Scientist: The target is an oxidoreductase from Nakamurella antarctica, possibly just one domain of it: MGWFSRKKKIGSPSSSSDEREETAAYLDEWVNSRRGVEVYVEPRTSMTESTMMLVGHDGEFTRRPISSPDEAKQFARHHSIPIYDATVVGYPQRMRDYSRRQTLLAKRARSSD

The starting minibinder is: REIAWWKTPDGATYDLLLDDENKTLYVRVEHKGRSRTIPIPAPAFRDGRLLRSFEELRALVERAAQ

This is the structural model for those sequences.
Amino acid sequence: MGWFSRKKKIGSPSSSSDEREETAAYLDEWVNSRRGVEVYVEPRTSMTESTMMLVGHDGEFTRRPISSPDEAKQFARHHSIPIYDATVVGYPQRMRDYSRRQTLLAKRARSSD
Amino acid sequence: REIAWWKTPDGATYDLLLDDENKTLYVRVEHKGRSRTIPIPAPAFRDGRLLRSFEELRALVERAAQ
């Protein structure tokens, strides 16, 4: 039973730490390469895991599950960016506008020329 | 519990908080080493939802903190 984890010792804390470090580095880069990033959090419910959503100034976003809202709070404070409870304030309109714009651009790329 | 946290360009920090027991909203503002607590009127929040857009609420809070 461990063939999924064969590359390293099973249950090693260093293996979990490496994955957390890689994810943290990705999110740090995501924030640092963009302008106007804000954090939106959906708290855990009996049916869903807590989620952190990063939304850039142009509406582009990335999402990851988090263990608790405190994780997102610390991330937001580390980067000095706003954080909101999405279940109360909702997701920003620019996120929907970005998705619509990307859909239109994709249609033009397929049918243009 | 914390509903929102943000900063303005002049360095002020805003922490929008919900008191679940009393169903009241308030904002803690920290600026230049001073801290203020500003209560938000009850009609701004009902049934777990803001009665106004968040943008309107944030503008109201920032004006009140002047």

Colleague: All the structures and binding outcomes here are computed predictions, not assay results.

Scientist: Take binder glutamate 2 to lysine, isoleucine 3 to tryptophan and alanine 4 to arginine, all in the first strand. Glu2 forms salt bridges with target Lys73 and Arg77, Ile3 meets target Asp85 and Val88, and Ala4 rests on target Tyr84. Does this mutant gain or lose affinity?

Colleague: It loses a great deal of predicted affinity, and no reliable pose emerges. Lysine may be repelled by its positive neighbours on the target, and the bulkier side chains may crowd the strand.

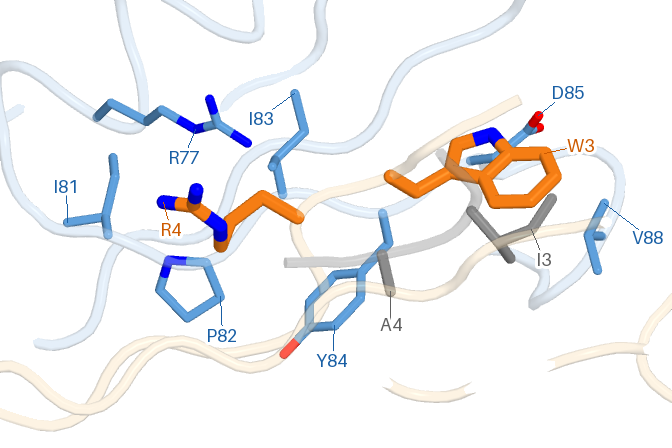
Isoleucine 3 to tryptophan and alanine 4 to arginine, overlaid on the earlier pose near target Tyr84, Asp85 and Val88, with old side chains gray, new ones orange and target residues blue. Here and below, any dashes link polar atoms that lie close in one sampled model; the text goes by what most predictions agree on, which may be fewer bonds.

Scientist: Does glutamate 2 to arginine with tryptophan 5 to leucine strengthen binding? Binder Trp5 lies against target Arg77, Ser80, Ile81 and Ile83, pairing backbones with that last residue.

Colleague: No, predicted binding gets much weaker. Charge repulsion is again plausible, and leucine probably covers less surface than tryptophan's broad rings.

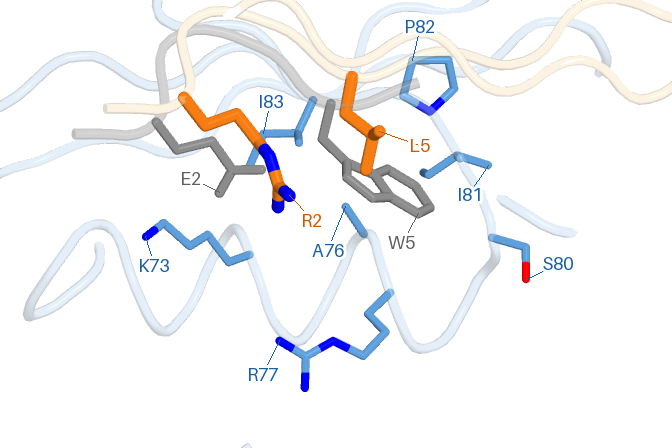
Tryptophan 5 to leucine and glutamate 2 to arginine, near target Lys73, Arg77 and Ile83.

Scientist: Would alanine 4 to isoleucine with phenylalanine 54 to glutamine leave binding unaffected? Both original residues touch target Tyr84, and Phe54, in the binder's helix, also reaches target Val89.

Colleague: No, binding is expected to drop. The pose is uncertain, but either mutation could disturb the fit around that tyrosine.

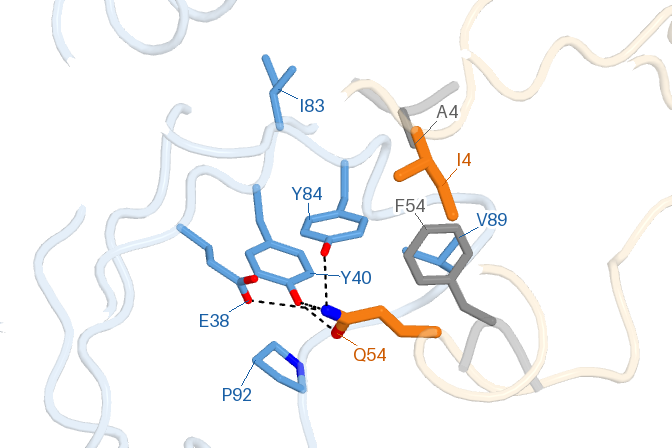
Phenylalanine 54 to glutamine and alanine 4 to isoleucine, near target Tyr84 and Val89.

Scientist: Classify lysine 7 to glutamate, lysine 23 to glycine and tyrosine 26 to arginine together as enhancing, reducing or neutral. Binder Lys7 grazes target Ser80; the others, in the third strand, make no lasting contact.

Colleague: Neutral in the predictions, so the starting design remains the current lead. Binder Glu7 still grazes target Ser80. Elsewhere, binder Phe45 picks up target Val88 while binder Trp5 loses target Ile81. The mutated positions seem peripheral.

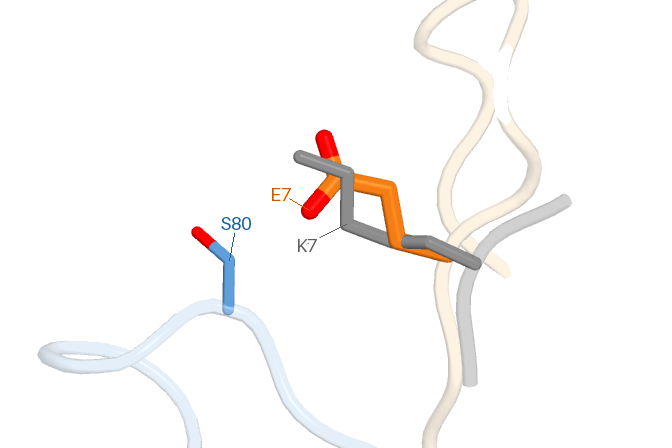
Lysine 7 to glutamate, beside target Ser80.

Scientist: Tell me plainly whether glutamate 2 to tyrosine with leucine 50 to lysine helps or harms. Leu50, in a binder loop, brushes target Val88 and Val89.

Colleague: It harms predicted binding, leaving no dependable pose. A charged lysine probably suits those nonpolar valines poorly, though the bulky tyrosine could also be responsible.

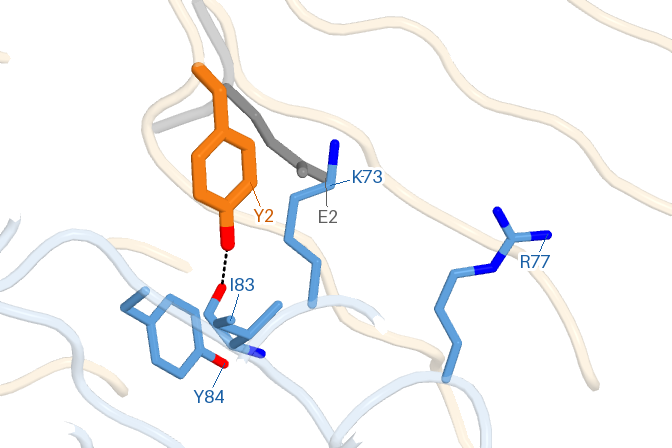
Glutamate 2 to tyrosine, near target Lys73 and Arg77.

Scientist: Binder Trp6 rests on target Pro82. With tryptophan 6 to aspartate and leucine 50 to phenylalanine, is affinity gained or lost?

Colleague: Modelled affinity falls steeply. Aromatic rings stack well on proline, which a small charged aspartate cannot imitate. Phenylalanine may also overfill the space beside the loop.

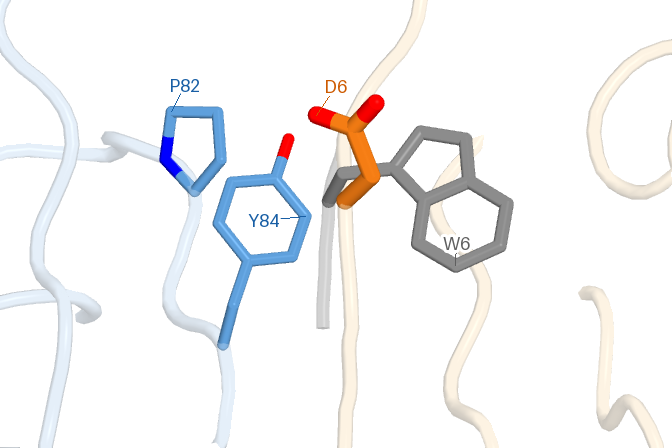
Tryptophan 6 to aspartate, overlaid on the earlier pose near target Pro82 and Tyr84.

Scientist: Does tryptophan 5 to phenylalanine with lysine 7 to arginine strengthen binding? Both original residues sit by target Ser80.

Colleague: No, computed binding gets weaker, and the placement becomes unclear. Since position 7 has tolerated a charge reversal, I suspect the smaller ring at position 5.

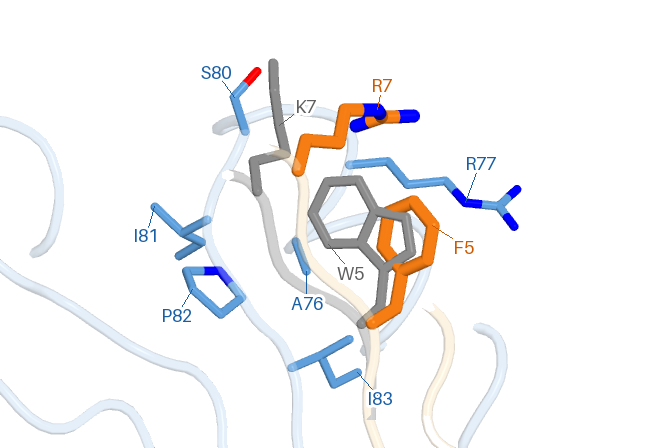
Tryptophan 5 to phenylalanine and lysine 7 to arginine, near target Arg77, Ser80 and Ile83.

Scientist: Is binding unaffected by isoleucine 3 to arginine with phenylalanine 54 to leucine? Between them, the original side chains cover target Tyr84, Val88 and Val89.

Colleague: No, it is predicted to drop sharply. Arginine would bring charge to a nonpolar contact, and leucine may fit differently from the ring, but there is no trustworthy pose to tell which matters.

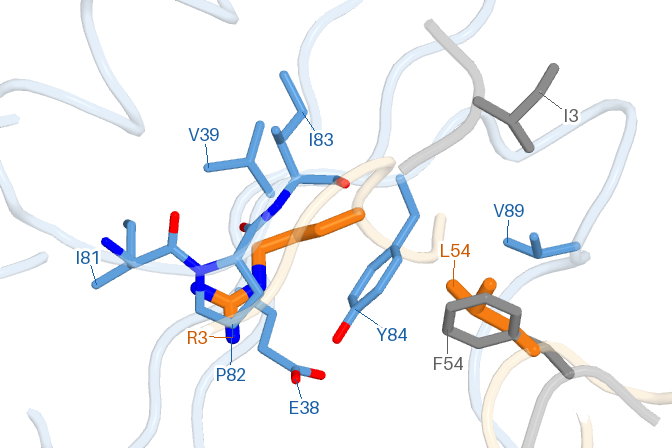
Isoleucine 3 to arginine and phenylalanine 54 to leucine, overlaid on the earlier pose near target Tyr84 and Val89.

Scientist: Arg58, in the binder's helix, hydrogen-bonds to target Tyr84. How would you classify isoleucine 3 to valine, phenylalanine 54 to tyrosine and arginine 58 to phenylalanine together?

Colleague: Affinity-reducing, as modelled. Phenylalanine's side chain cannot supply that hydrogen bond, which may contribute, although the three effects are entangled.

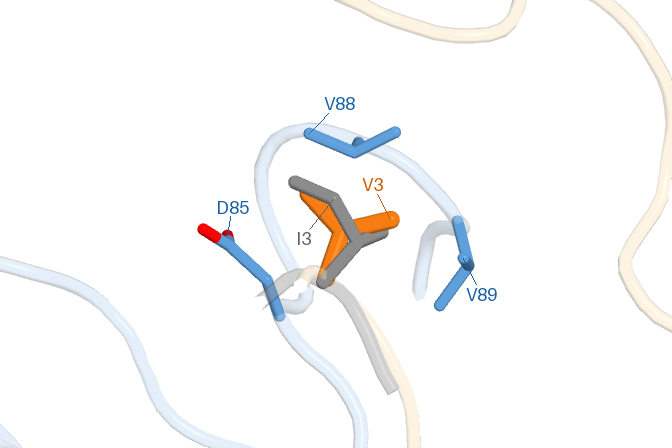
Isoleucine 3 to valine, near target Asp85, Val88 and Val89.

Scientist: Does glutamate 2 to glutamine with leucine 60 to glutamate help or harm? Binder Glu2 has its salt bridges, while Leu60, in the helix, has no stable target contact.

Colleague: It helps predicted binding, and this mutant becomes the current lead. Binder Gln2 only skims target Lys73, but binder Leu50 gains a backbone hydrogen bond to target Val88. Meanwhile, binder Arg1 loses its salt bridge to target Asp85, and binder Trp5 loses its packing against target Arg77 and Ile83. The loop's new bond may compensate, but the contacts don't clearly explain the gain.

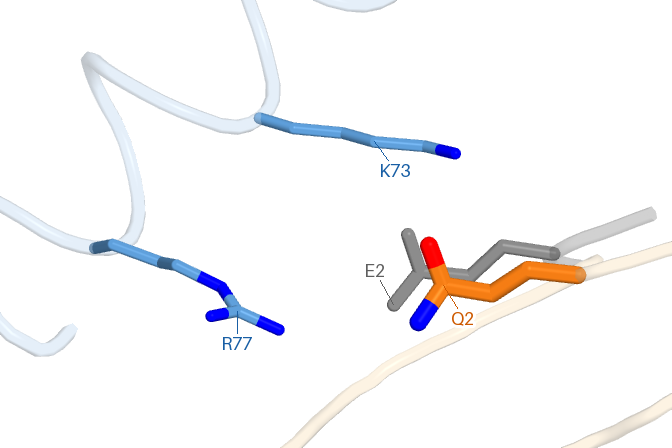
Glutamate 2 to glutamine, near target Lys73 and Arg77.

Scientist: On that lead, does tyrosine 14 to phenylalanine with leucine 50 to valine gain or lose affinity? Binder Tyr14, in the second strand, has no lasting target contact; Leu50 has its backbone bond and leans on target Val89.

Colleague: It gains predicted affinity, and both mutations carry forward. Binder Val50 keeps the bond and nestles against both target Val88 and Val89, while binder Phe14 stays out of the interface. The shorter branched side chain may seat the loop better, though an indirect effect from position 14 is possible.

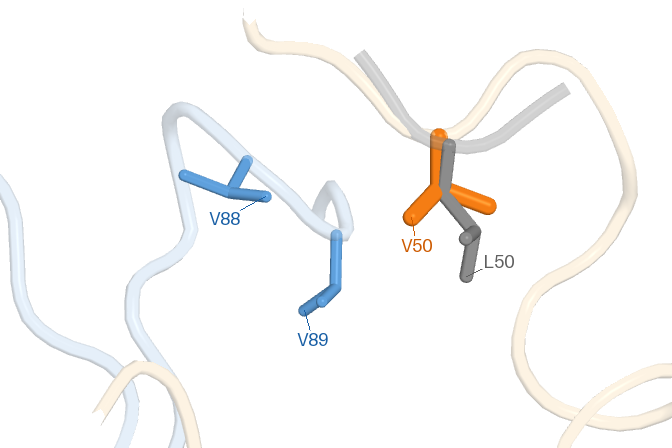
Leucine 50 to valine, beside target Val88 and Val89.

Scientist: Does tryptophan 5 to glutamine with phenylalanine 45 to leucine strengthen binding? Binder Trp5 now lies on target Ile81 and Pro82, still pairing backbones with target Ile83. Binder loop residue Phe45 just reaches target Val88.

Colleague: No, modelled binding is far weaker, with no settled pose. Glutamine could make the same backbone bond, so the missing rings are the likelier cause.

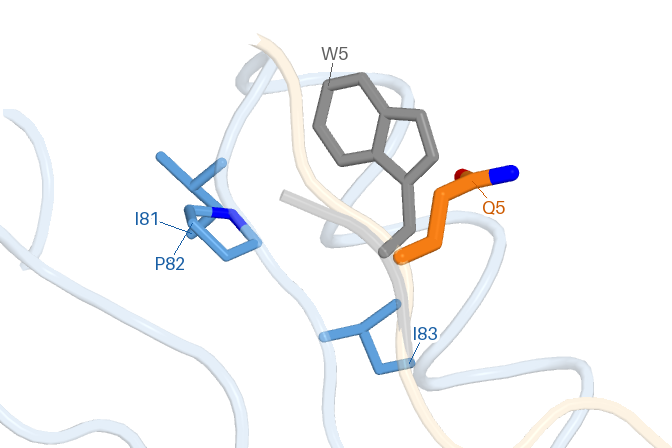
Tryptophan 5 to glutamine, near target Ile81, Pro82 and Ile83.

Scientist: Would arginine 1 to glycine, glutamine 2 to glutamate and phenylalanine 54 to serine leave binding unaffected? Binder Arg1 now lacks a steady partner, Gln2 skims target Lys73, and Phe54 covers target Tyr84 and Val89.

Colleague: No, binding is predicted to rise, making this the current lead. Binder Ser54 hydrogen-bonds to target Tyr40 and still touches target Tyr84. Binder Glu2 recovers its salt bridges, while Gly1 makes no lasting contact. Binder Trp5 returns to target Arg77 and Ile83, leaving Pro82; binder Arg49 gains target Val88, and binder Trp6 loses target Tyr84. Restored charge pairing and a small hydroxyl side chain among tyrosines could both contribute.

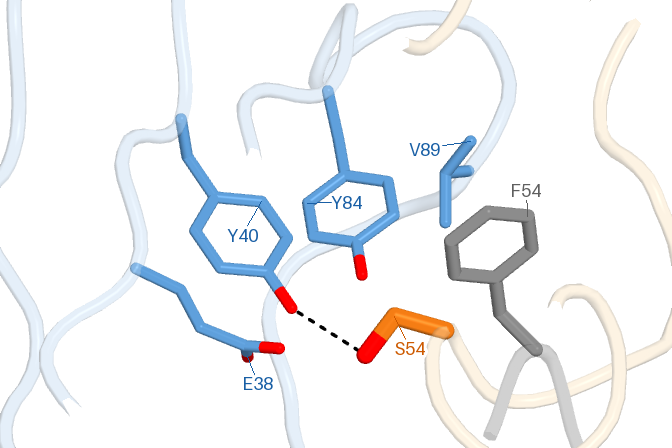
Phenylalanine 54 to serine, with the old binder overlaid on the new pose near target Tyr40, Tyr84 and Val89.

Scientist: Classify alanine 4 to glutamine, lysine 7 to serine and arginine 49 to lysine. Binder Ala4 touches target Tyr84, Lys7 grazes target Ser80, and loop residue Arg49 stretches along target Val88, Val89 and Gly90.

Colleague: Strongly affinity-reducing in the predictions. The pose is unresolved, but glutamine may be too large for alanine's place, and lysine keeps arginine's charge without its broad, flat end.

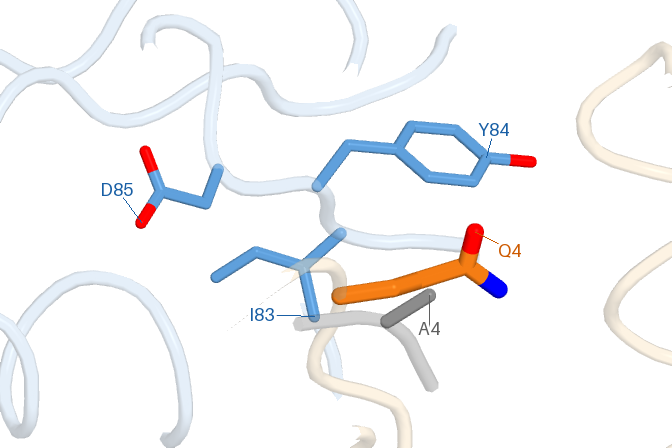
Alanine 4 to glutamine, near target Ile83, Tyr84 and Asp85.

Scientist: Does tryptophan 6 to tyrosine with arginine 58 to phenylalanine help or harm? Binder Trp6 covers target Pro82. Binder Arg58 now forms a salt bridge with target Glu38, besides touching and hydrogen-bonding to target Tyr84.

Colleague: It harms computed binding badly. Phenylalanine cannot replace either polar interaction, and tyrosine may cover the proline less well.

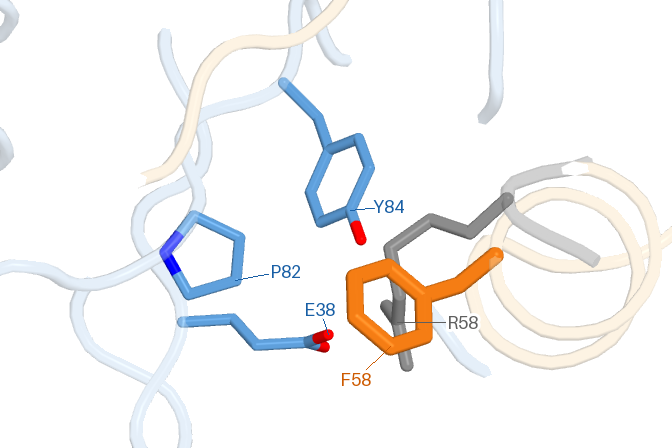
Arginine 58 to phenylalanine, near target Glu38, Pro82 and Tyr84.

Scientist: Is affinity gained or lost with alanine 4 to threonine and tryptophan 5 to tyrosine? The alanine meets target Tyr84, and the tryptophan target Arg77 and Ile83.

Colleague: Much of the predicted affinity is lost, along with any clear pose. Both replacements generally suit strands, so shape is the likelier problem: too much bulk at position 4, too little at position 5, or both.

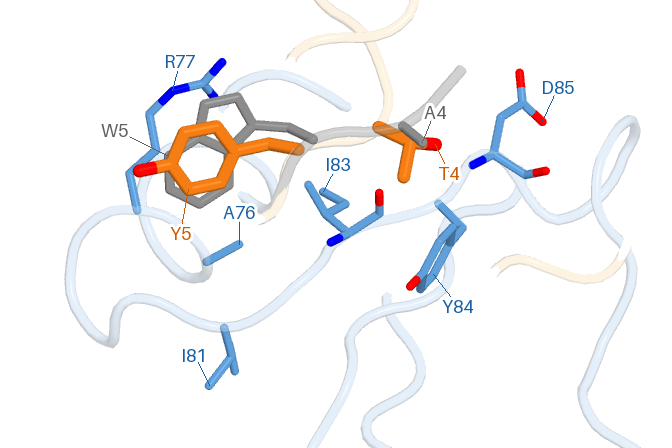
Tryptophan 5 to tyrosine and alanine 4 to threonine, overlaid on the earlier pose near target Arg77, Ile83 and Tyr84.

Scientist: Does arginine 49 to tyrosine with serine 54 to phenylalanine strengthen binding? Binder Arg49 spans target Val88 through Gly90, and Ser54 meets target Tyr40 and Tyr84.

Colleague: No, binding is expected to be much weaker. Phenylalanine would forfeit serine's hydrogen bond, but earlier leads accommodate it, so replacing the arginine may matter as well.

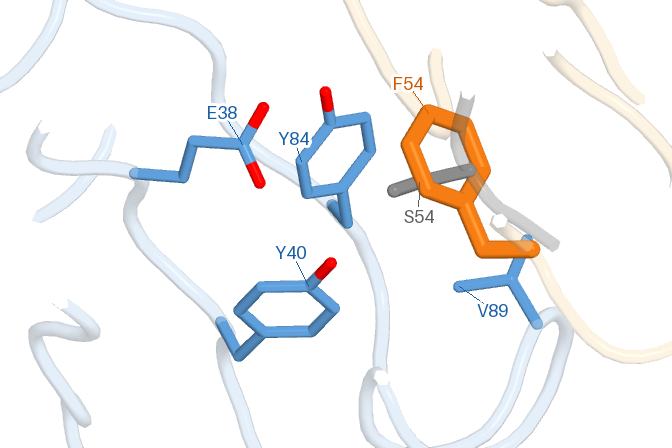
Serine 54 to phenylalanine, near target Tyr40, Tyr84 and Val89.

Scientist: Would isoleucine 3 to valine, lysine 7 to alanine and leucine 18 to lysine leave binding unaffected? Binder Ile3 pairs backbones with target Asp85 and touches target Val88, which second-strand Leu18 brushes. Lys7 still grazes target Ser80.

Colleague: Yes, predicted binding is essentially unaffected, and the current lead stays. Binder Val3 and Lys18 keep their predecessors' contacts, while Ala7 leaves target Ser80 and binder Arg49 loses target Val88. Valine apparently preserves the branched, nonpolar shape that suits position 3.

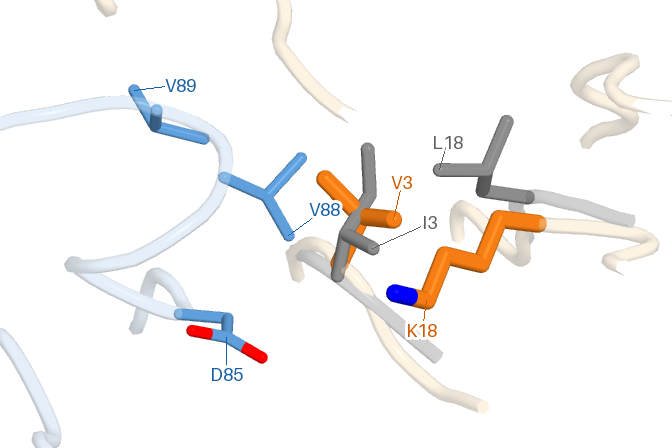
Isoleucine 3 to valine and leucine 18 to lysine, near target Asp85, Val88 and Val89.

Scientist: Which design comes out best overall?

Colleague: The one carrying arginine 1 to glycine, tyrosine 14 to phenylalanine, leucine 50 to valine, phenylalanine 54 to serine and leucine 60 to glutamate, with glutamate restored at position 2. It is predicted to bind far better than the start, with a confidently modelled interface: GEIAWWKTPDGATFDLLLDDENKTLYVRVEHKGRSRTIPIPAPAFRDGRVLRSSEELRAEVERAAQ

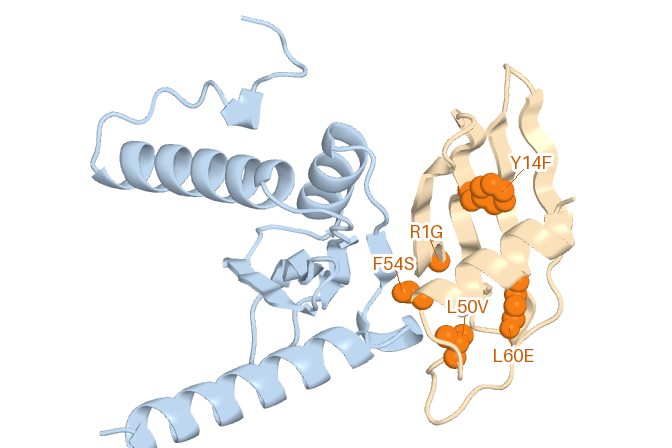
The final complex, with the target pale blue, the binder pale orange and side chains that differ from the start as orange spheres.

Scientist: So what does this target want from a binder?

Colleague: The predictions favor a binder strand that pairs backbones with target Ile83 and Asp85. Along it, they favor isoleucine or valine at position 3 against target Val88, a small alanine at 4 against target Tyr84, tryptophan at 5 over target Arg77 and Ile83, and tryptophan at 6 on target Pro82. Glutamate at 2 complements target Lys73 and Arg77, though glutamine is also accommodated.

In the binder's loop, they favor a long Arg49 and a compact, nonpolar Val50, with a backbone bond to target Val88. From the helix, Ser54 hydrogen-bonds to target Tyr40, and Arg58 engages target Glu38 and Tyr84.

They disfavor positive charge at binder positions 2, 3 and 50, extra bulk at 4, smaller replacements for either tryptophan, and aromatic rings in place of Arg49 or Arg58. Because every mutant combines changes, each of these preferences remains an inference.